# A helical minibinder on a gp53-like domain

The surface this binder covers, on a gp53-like domain-containing protein from the Citrobacter freundii complex, combines short strands with a loop rich in hydrophobic residues and prolines. The binder is an 84-residue miniprotein that meets it with two helices and the loop joining them.

Target sequence: MSKWTSLKADYGWRLTPDGFLEQWGRGNYGNGDGDFVIPFPNRCVFVLISSDPNDTSYAEISQAFPISNSKFRVGCATAEGNNVNPANLTCNWYAKGW

Starting binder: MSMLKKIIKAIVETLPDKGDDNVVILVKSFISKIDEEGDDEISDEIKSKLREILEEVNNSKSLSSERIESIKIRLKEILEEFLQ

Backbone model:
Amino acid sequence: MSKWTSLKADYGWRLTPDGFLEQWGRGNYGNGDGDFVIPFPNRCVFVLISSDPNDTSYAEISQAFPISNSKFRVGCATAEGNNVNPANLTCNWYAKGW
Amino acid sequence: MSMLKKIIKAIVETLPDKGDDNVVILVKSFISKIDEEGDDEISDEIKSKLREILEEVNNSKSLSSERIESIKIRLKEILEEFLQ
Repeated sequence: MSKWTSLKADYGWRLTPDGFLEQWGRGNYGNGDGDFVIPFPNRCVFVLISSDPNDTSYAEISQAFPISNSKFRVGCATAEGNNVNPANLTCNWYAKGW
Repeated sequence: MSMLKKIIKAIVETLPDKGDDNVVILVKSFISKIDEEGDDEISDEIKSKLREILEEVNNSKSLSSERIESIKIRLKEILEEFLQ
């Protein structure tokens, strides 16, 4: 299993034997663009994103999608009662492509 | 072209416009993995040059934009040498 070691950090990437590239990261995101750890040589298929709320008395909303081989666009908001407001949230993301 | 070379070509193409924090992330995630993997595709000379950049990033609590730009230039040159 010697060729599958990697940096143990809040971000990383791995190239699978079938030629797909997987990436993940953690950071603070608002409504704007985030960077993949490394660029996909061809394209990113999808980005999954979630946030880490302090408690469950309000909702944290996060969404992301690829906009290029090196960047994804993020939208983040909080919802409490009838109010939905843009926010910067600590989010974890995962992306897959080639 | 190998998948590693394709990734490195994409790094070279996107590096000039990469933000400072993302340069640090790239250096740590990419170079440390190559150094750990012992990839035979990359010469010991190139690995040594890459390792110097990784050490500079790891030994600094923070890096000025000037040093980040210097790192970008040096990293691009090293990776272009590999792609030759």

At the outset, the binder's first helix lies along the target's Ile38, Pro39 and Pro41, its connecting loop reaches target Asp35, and its second helix covers target Tyr11 and Trp13. Both structures and binding outcomes are predictions, with no experimental affinity data behind them. Each mutant is built from the current lead, initially the starting binder, and compared with it. Residues belong to the binder unless assigned to the target.

## The two helical faces

With lysine in place of Ile11 and glutamine in place of Glu37, the binder is expected to bind far less tightly. Ile11 rests against target Pro39, whereas Glu37 only grazes target Thr5. The mutant cannot be placed reliably, but a charge in a hydrophobic contact is a plausible cause.

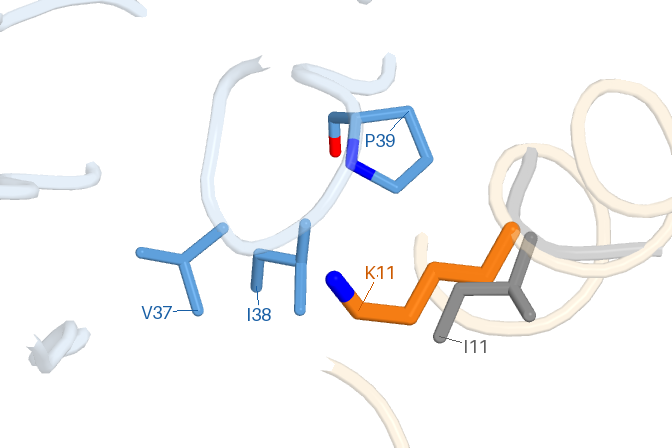
Lysine in place of Ile11, overlaid on the earlier pose near target Val37, Ile38 and Pro39, with the old side chain gray, the new one orange and target residues blue. Only one of the repeated predictions is pictured each time, with dashes for its possible hydrogen bonds; only those that persist from model to model count as bonds in the text.

The mutant with lysine in place of Leu26 and serine in place of Lys33 shows a large predicted loss of affinity. Its binding mode is uncertain. Lysine brings charge close to target Val37 and Ile38, and serine is probably too short to copy Lys33, which lies against target Trp13 and hydrogen-bonds to its backbone.

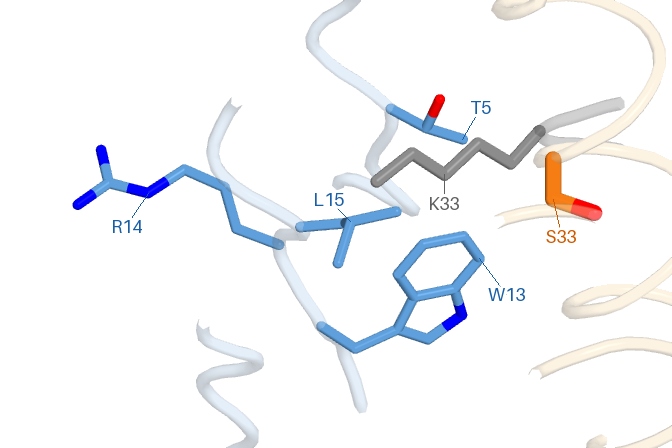
Serine in place of Lys33, with target Thr5, Trp13, Arg14 and Leu15.

For leucine in place of both Lys6 and Ile7, the prediction is poorer binding. Both original residues contact target Pro41, and Ile7 also meets target Ile38. No dependable pose emerges, so I can only suggest that shape matters here as well as hydrophobicity.

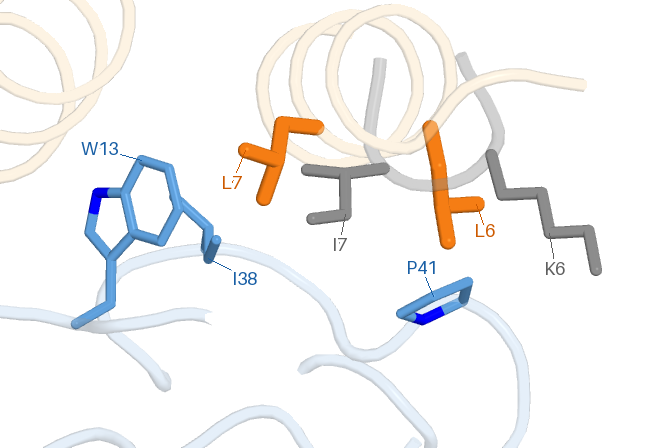
Leucines in place of Lys6 and Ile7, overlaid on the earlier pose near target Trp13, Ile38 and Pro41.

Methionine in place of Ile7, with leucine in place of Glu36, brings a decline in computed affinity, again without a trustworthy pose. Glu36 only brushes target Ser6, which makes position 7 the likelier culprit. Isoleucine's β-branched shape may fit target Ile38 and Pro41 better than leucine or methionine does.

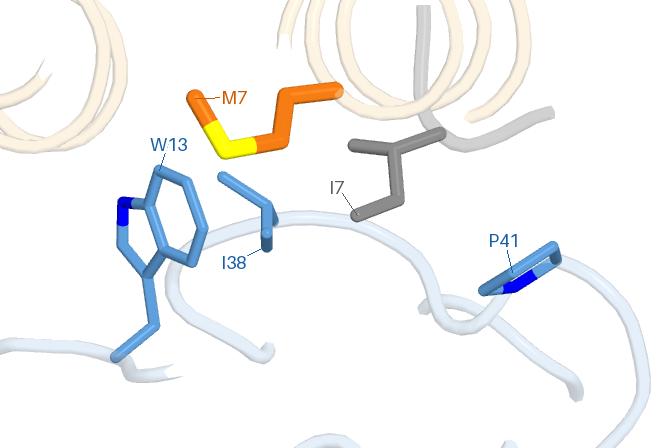
Methionine in place of Ile7, overlaid on the earlier pose near target Trp13, Ile38 and Pro41.

## The connecting loop and its flanks

With lysine in place of Gly19 and phenylalanine in place of Leu63, the binder is expected to bind far more tightly. Gly19 makes no lasting contact, but Lys19 hydrogen-bonds to the backbone of target Asp33 and forms a backbone hydrogen bond with target Asp35. Its neighbours engage too: Asp17 makes a backbone hydrogen bond with target Lys71, and Lys18 bonds to the backbone of target Phe36. Met3 loses target Trp98, and Asn22 its bond to target Asp35. Position 63 stays off the interface, so the anchored loop is the likelier explanation. This mutant becomes the current lead.

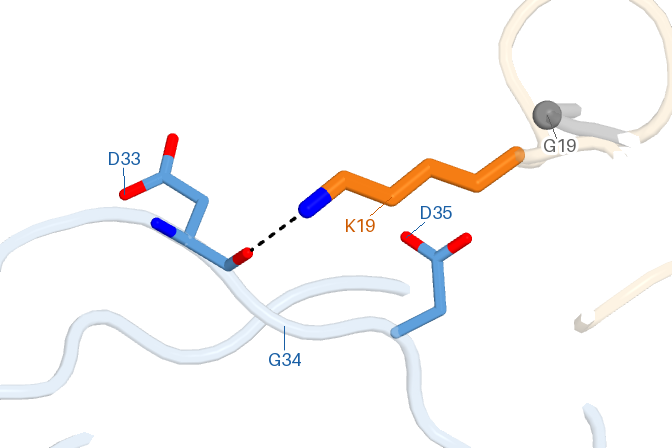
Lysine in place of Gly19, with target Asp33, Gly34 and Asp35.

Relative to that lead, alanine in place of Thr14 and serine in place of Lys18 cause a large loss of predicted affinity. Position 14 trades target Ser70 for Pro39, and Ser18 gives up the bond to target Phe36. The backbone bonds of Asp17 and Lys19 also go, and Lys19 approaches the like charge of target Lys71. The loop's contacts seem to depend on one another.

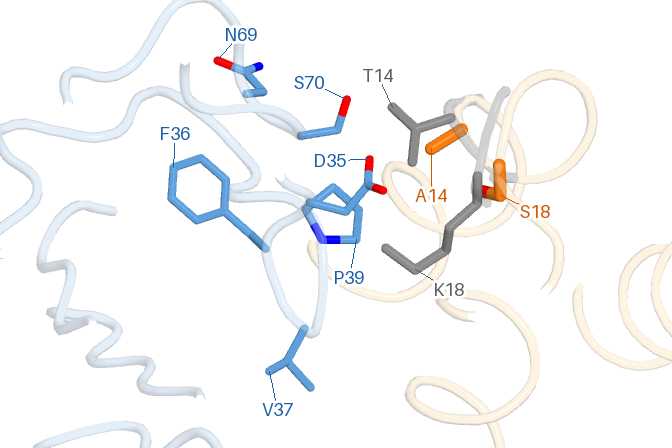
Alanine in place of Thr14 and serine in place of Lys18, with target Asp35, Phe36, Pro39 and Ser70.

Valine in place of Ile25, with glycine in place of Asp39, leaves modelled binding essentially unaffected. Valine keeps isoleucine's contacts with target Tyr11 and Val37 despite being a carbon smaller, and position 39 has no persistent contact either way. The current lead stays.

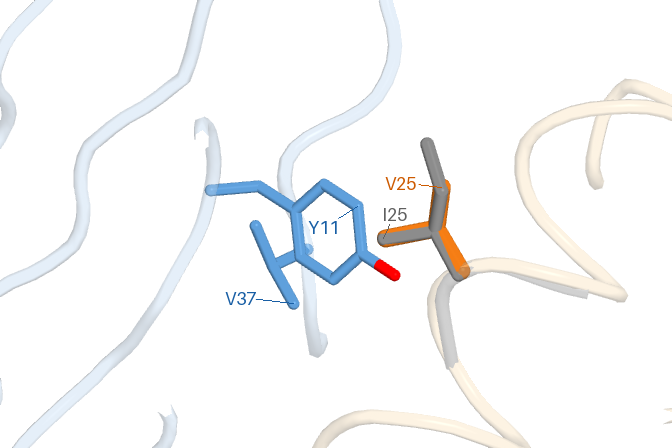
Valine in place of Ile25, with target Tyr11 and Val37.

Isoleucine in place of Thr14 and methionine in place of Lys18 mark a predicted decline from the current lead. Ile14 touches both target Pro39 and Ser70, but methionine cannot donate a side-chain hydrogen bond to target Phe36. Asp17 and Lys19 again lose their backbone bonds. Lys19 gains a salt bridge to target Asp35, apparently too little compensation, and again sits near target Lys71.

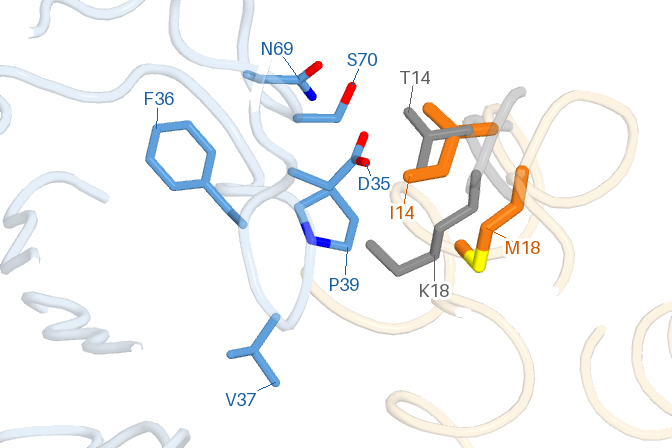
Isoleucine in place of Thr14 and methionine in place of Lys18, with target Asp35, Phe36, Pro39 and Ser70.

With tyrosine in place of Asn22 and methionine in place of Leu26, binding is expected to be much weaker. Tyr22 adds a hydrogen bond to the backbone of target Val37, but Met26 only skims target Ile38, which leucine contacts well. Lys18 switches from target Phe36 to Asp35 and Ser70, while Asp17 loses its bond to target Lys71 and Lys19 its bond to target Asp33. The bulky ring may be displacing the loop.

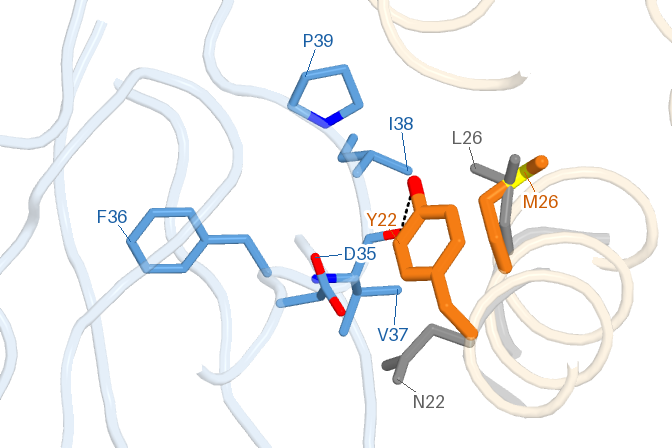
Tyrosine in place of Asn22 and methionine in place of Leu26, with target Asp35, Val37 and Ile38.

The mutant with asparagine in place of Thr14 and tyrosine in place of Lys18 shows a gain in predicted affinity. Asn14 lies against target Pro39 and Ser70 and hydrogen-bonds to the serine. Tyr18 preserves the bond to the backbone of target Phe36 while settling against target Asp35 and Ser70. Elsewhere, Lys33 gains target Thr5 but loses its bond to target Trp13. Both new residues combine packing with hydrogen bonding, so either could be responsible. This is now the current lead.

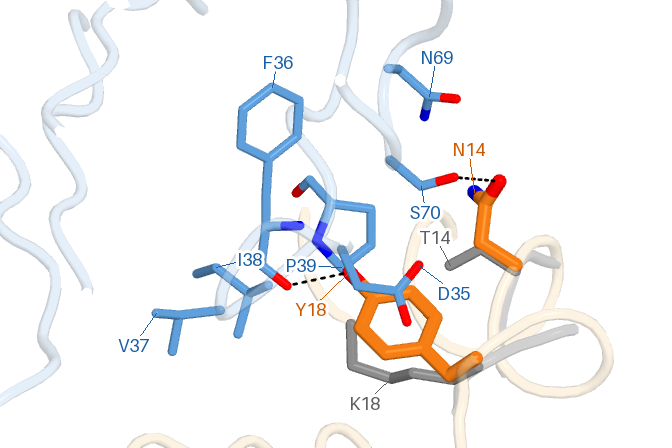
Asparagine in place of Thr14 and tyrosine in place of Lys18, with target Asp35, Phe36, Pro39 and Ser70.

## Around the target's prolines and Ser70

For glutamate in place of Lys6 and phenylalanine in place of Ala10, the prediction is much poorer binding. The original residues sit against target Pro41 and Pro39, respectively, and the mutant has no well-defined pose. A ring may not fit where a methyl group does, though the charge reversal could also contribute.

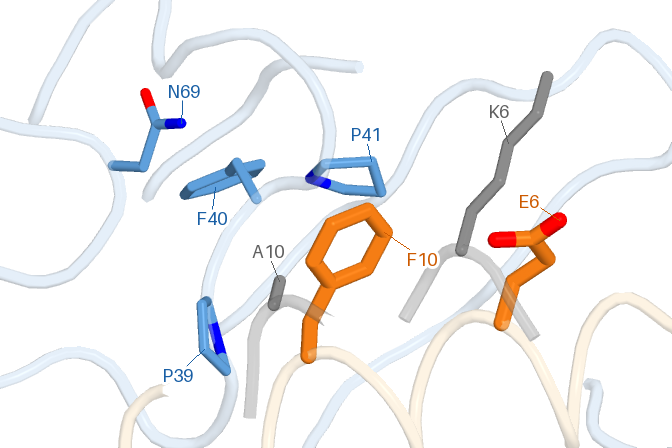
Glutamate in place of Lys6 and phenylalanine in place of Ala10, overlaid on the earlier pose near target Pro39, Phe40 and Pro41.

Histidine in place of Asn14, with phenylalanine in place of Leu26, brings a steep decline in computed affinity. His14 still contacts target Pro39 and Ser70 but lacks the hydrogen bond, and Phe26 still meets target Ile38. So small a change in contacts does not readily explain so large a drop.

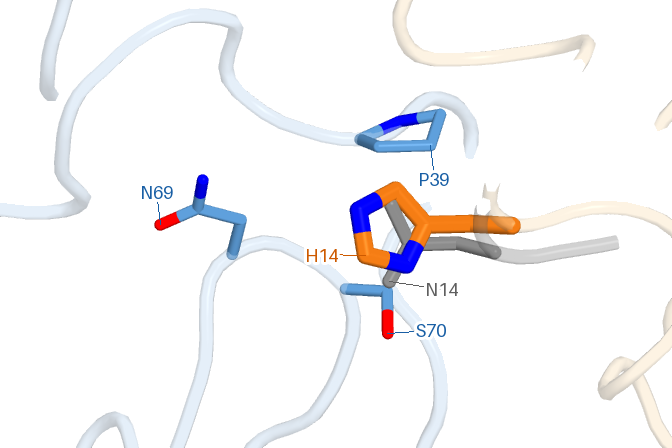
Histidine in place of Asn14, with target Pro39, Asn69 and Ser70.

With arginine in place of Tyr18 and alanine in place of Glu36, the binder is expected to bind less tightly. Arg18 hydrogen-bonds to the backbone of target Phe36 and Val37 but loses target Ser70, and Ile25 slips off target Val37. Position 36 makes no lasting contact. Added hydrogen bonds, including one from Asn22 to target Asp35, seem not to replace the lost packing.

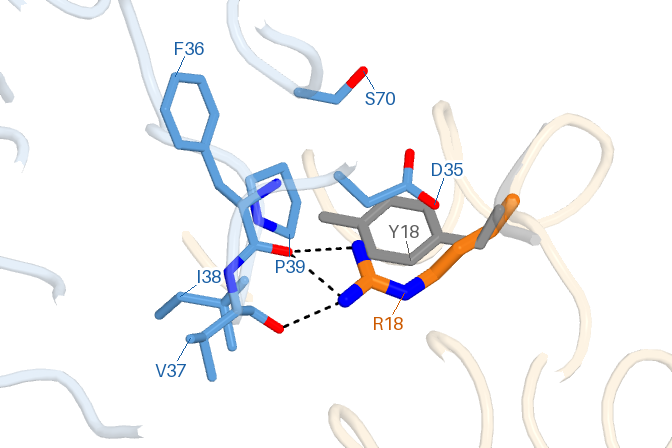
Arginine in place of Tyr18, with target Asp35, Phe36, Val37 and Ser70.

## The Tyr11 and Trp13 patch of the target

Lysine in place of Leu26 and tyrosine in place of Lys33 produce a large loss of modelled affinity, and the complex cannot be positioned with confidence. In the current lead, Leu26 meets target Ile38, and Lys33 runs along target Thr5, Leu7 and Trp13. Both mutants with Lys26 fare badly, suggesting that charge is unwelcome there, but both also alter Lys33.

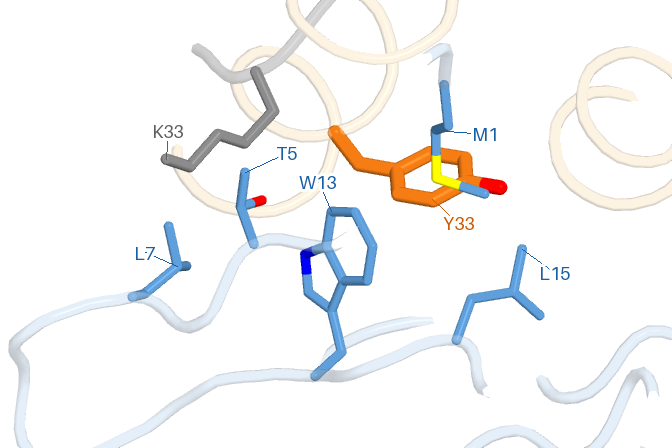
Tyrosine in place of Lys33, overlaid on the earlier pose near target Thr5, Leu7 and Trp13.

For asparagine in place of both Tyr18 and Ser29, the forecast is far poorer binding. Asn18 loses the bond to target Phe36 and makes only glancing contacts. Asn29 gives up serine's backbone hydrogen bond with target Trp13, instead touching target Leu7 and bonding to the backbone of target Tyr11. Lys6 and Ile25 lose contacts too, suggesting that the whole binder shifts.

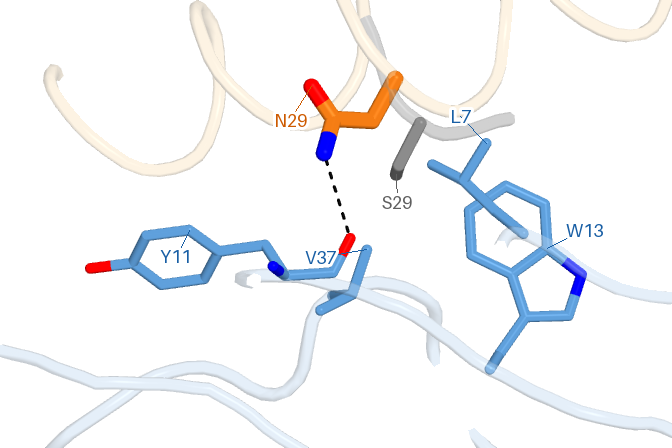
Asparagine in place of Ser29, with target Leu7, Tyr11, Trp13 and Val37.

Isoleucine in place of Ser29 and arginine in place of Lys33 give a sharp predicted decline. Ile29 contacts target Leu7, Tyr11 and Trp13, and Arg33 hydrogen-bonds to target Thr5. However, the backbone bond from position 29 to target Trp13 disappears, and Ile25 again leaves target Val37. A side chain larger than serine may hold the helix away.

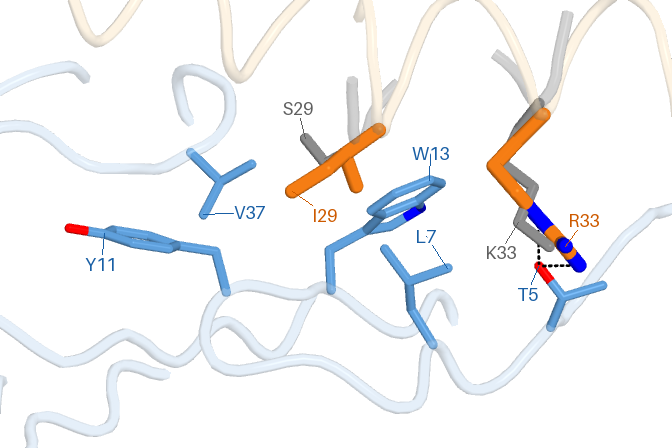
Isoleucine in place of Ser29 and arginine in place of Lys33, with target Thr5, Leu7, Tyr11 and Trp13.

## Beside the target's Asp35

With phenylalanine in place of Leu4 and serine in place of Asn22, the binder is expected to bind more tightly. Ser22 stays against target Asp35 and adds a hydrogen bond, its hydroxyl being a natural partner for a carboxylate. Phe4 has no stable contact, where leucine grazed target Met1, but neighbouring Met3 gains target Pro41 and Trp98. Either substitution may help, and both pass into the current lead.

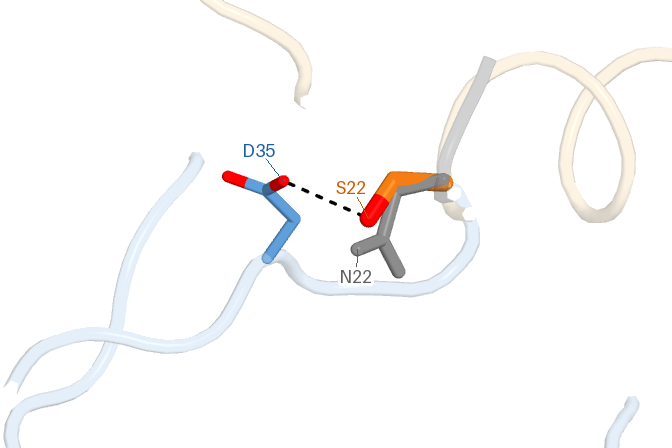
Serine in place of Asn22, with target Asp35.

The mutant with glutamine in place of Asp17 and valine in place of Tyr18 shows a large loss of predicted affinity. Gln17 keeps the backbone bond with target Lys71, but Val18 loses target Phe36 and Ser70 and scarcely reaches target Asp35. Leu26 also comes off target Ile38. Losing tyrosine's reach and hydroxyl is the probable cause.

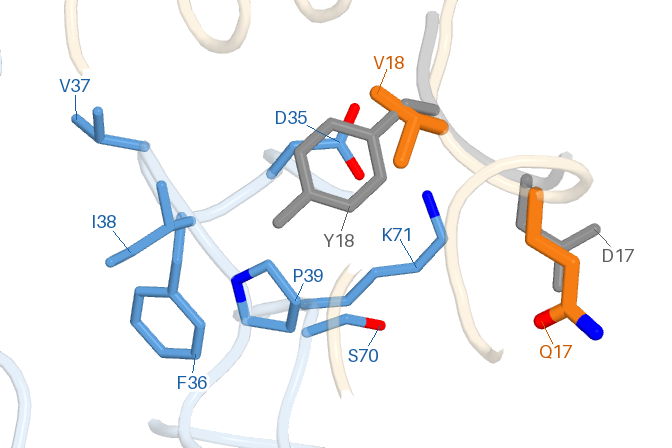
Glutamine in place of Asp17 and valine in place of Tyr18, with target Asp35, Phe36, Ser70 and Lys71.

## What this surface asks of a binder

The best design overall carries Phe4, Asn14, Tyr18, Lys19, Ser22 and Phe63. It has a confidently modelled interface and is predicted to bind far more tightly than the starting binder.

Final binder: MSMFKKIIKAIVENLPDYKDDSVVILVKSFISKIDEEGDDEISDEIKSKLREILEEVNNSKSFSSERIESIKIRLKEILEEFLQ

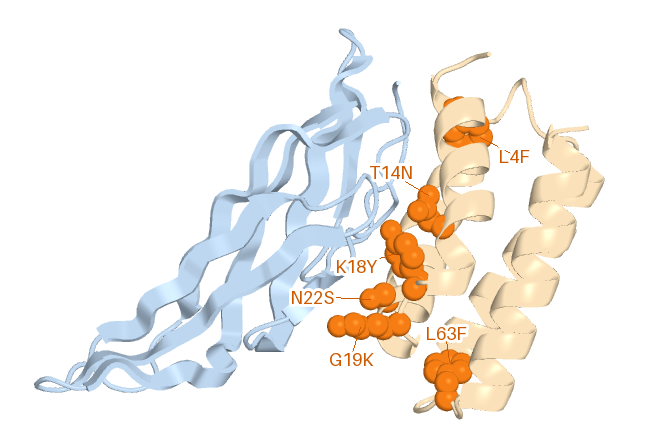
The final complex, with the target pale blue, the binder pale orange and side chains that differ from the start as orange spheres.

Because the substitutions come in pairs, preferences at single positions are inferences. The predictions favor a connecting loop anchored by hydrogen bonds: Lys19 at target Asp33 and Asp35, the backbone bond from position 17 to target Lys71, and tyrosine at position 18, which both packs and reaches the backbone of target Phe36. Modest polar side chains suit its flanks, with Asn14 at target Ser70 and Ser22 at target Asp35.

On the helices, the predictions favor closely fitted hydrophobic residues: Met3, Ile7, Ala10 and Ile11 along the target's proline-bearing loop, Leu26 and Phe30 at target Ile38, and isoleucine or valine at position 25. The target's Tyr11 and Trp13 patch appears to want a small serine at 29 and a long, flexible lysine at 33. The models argue against charge at 11 or 26, added bulk at 10, 22 or 29, and short or purely hydrophobic side chains at 18.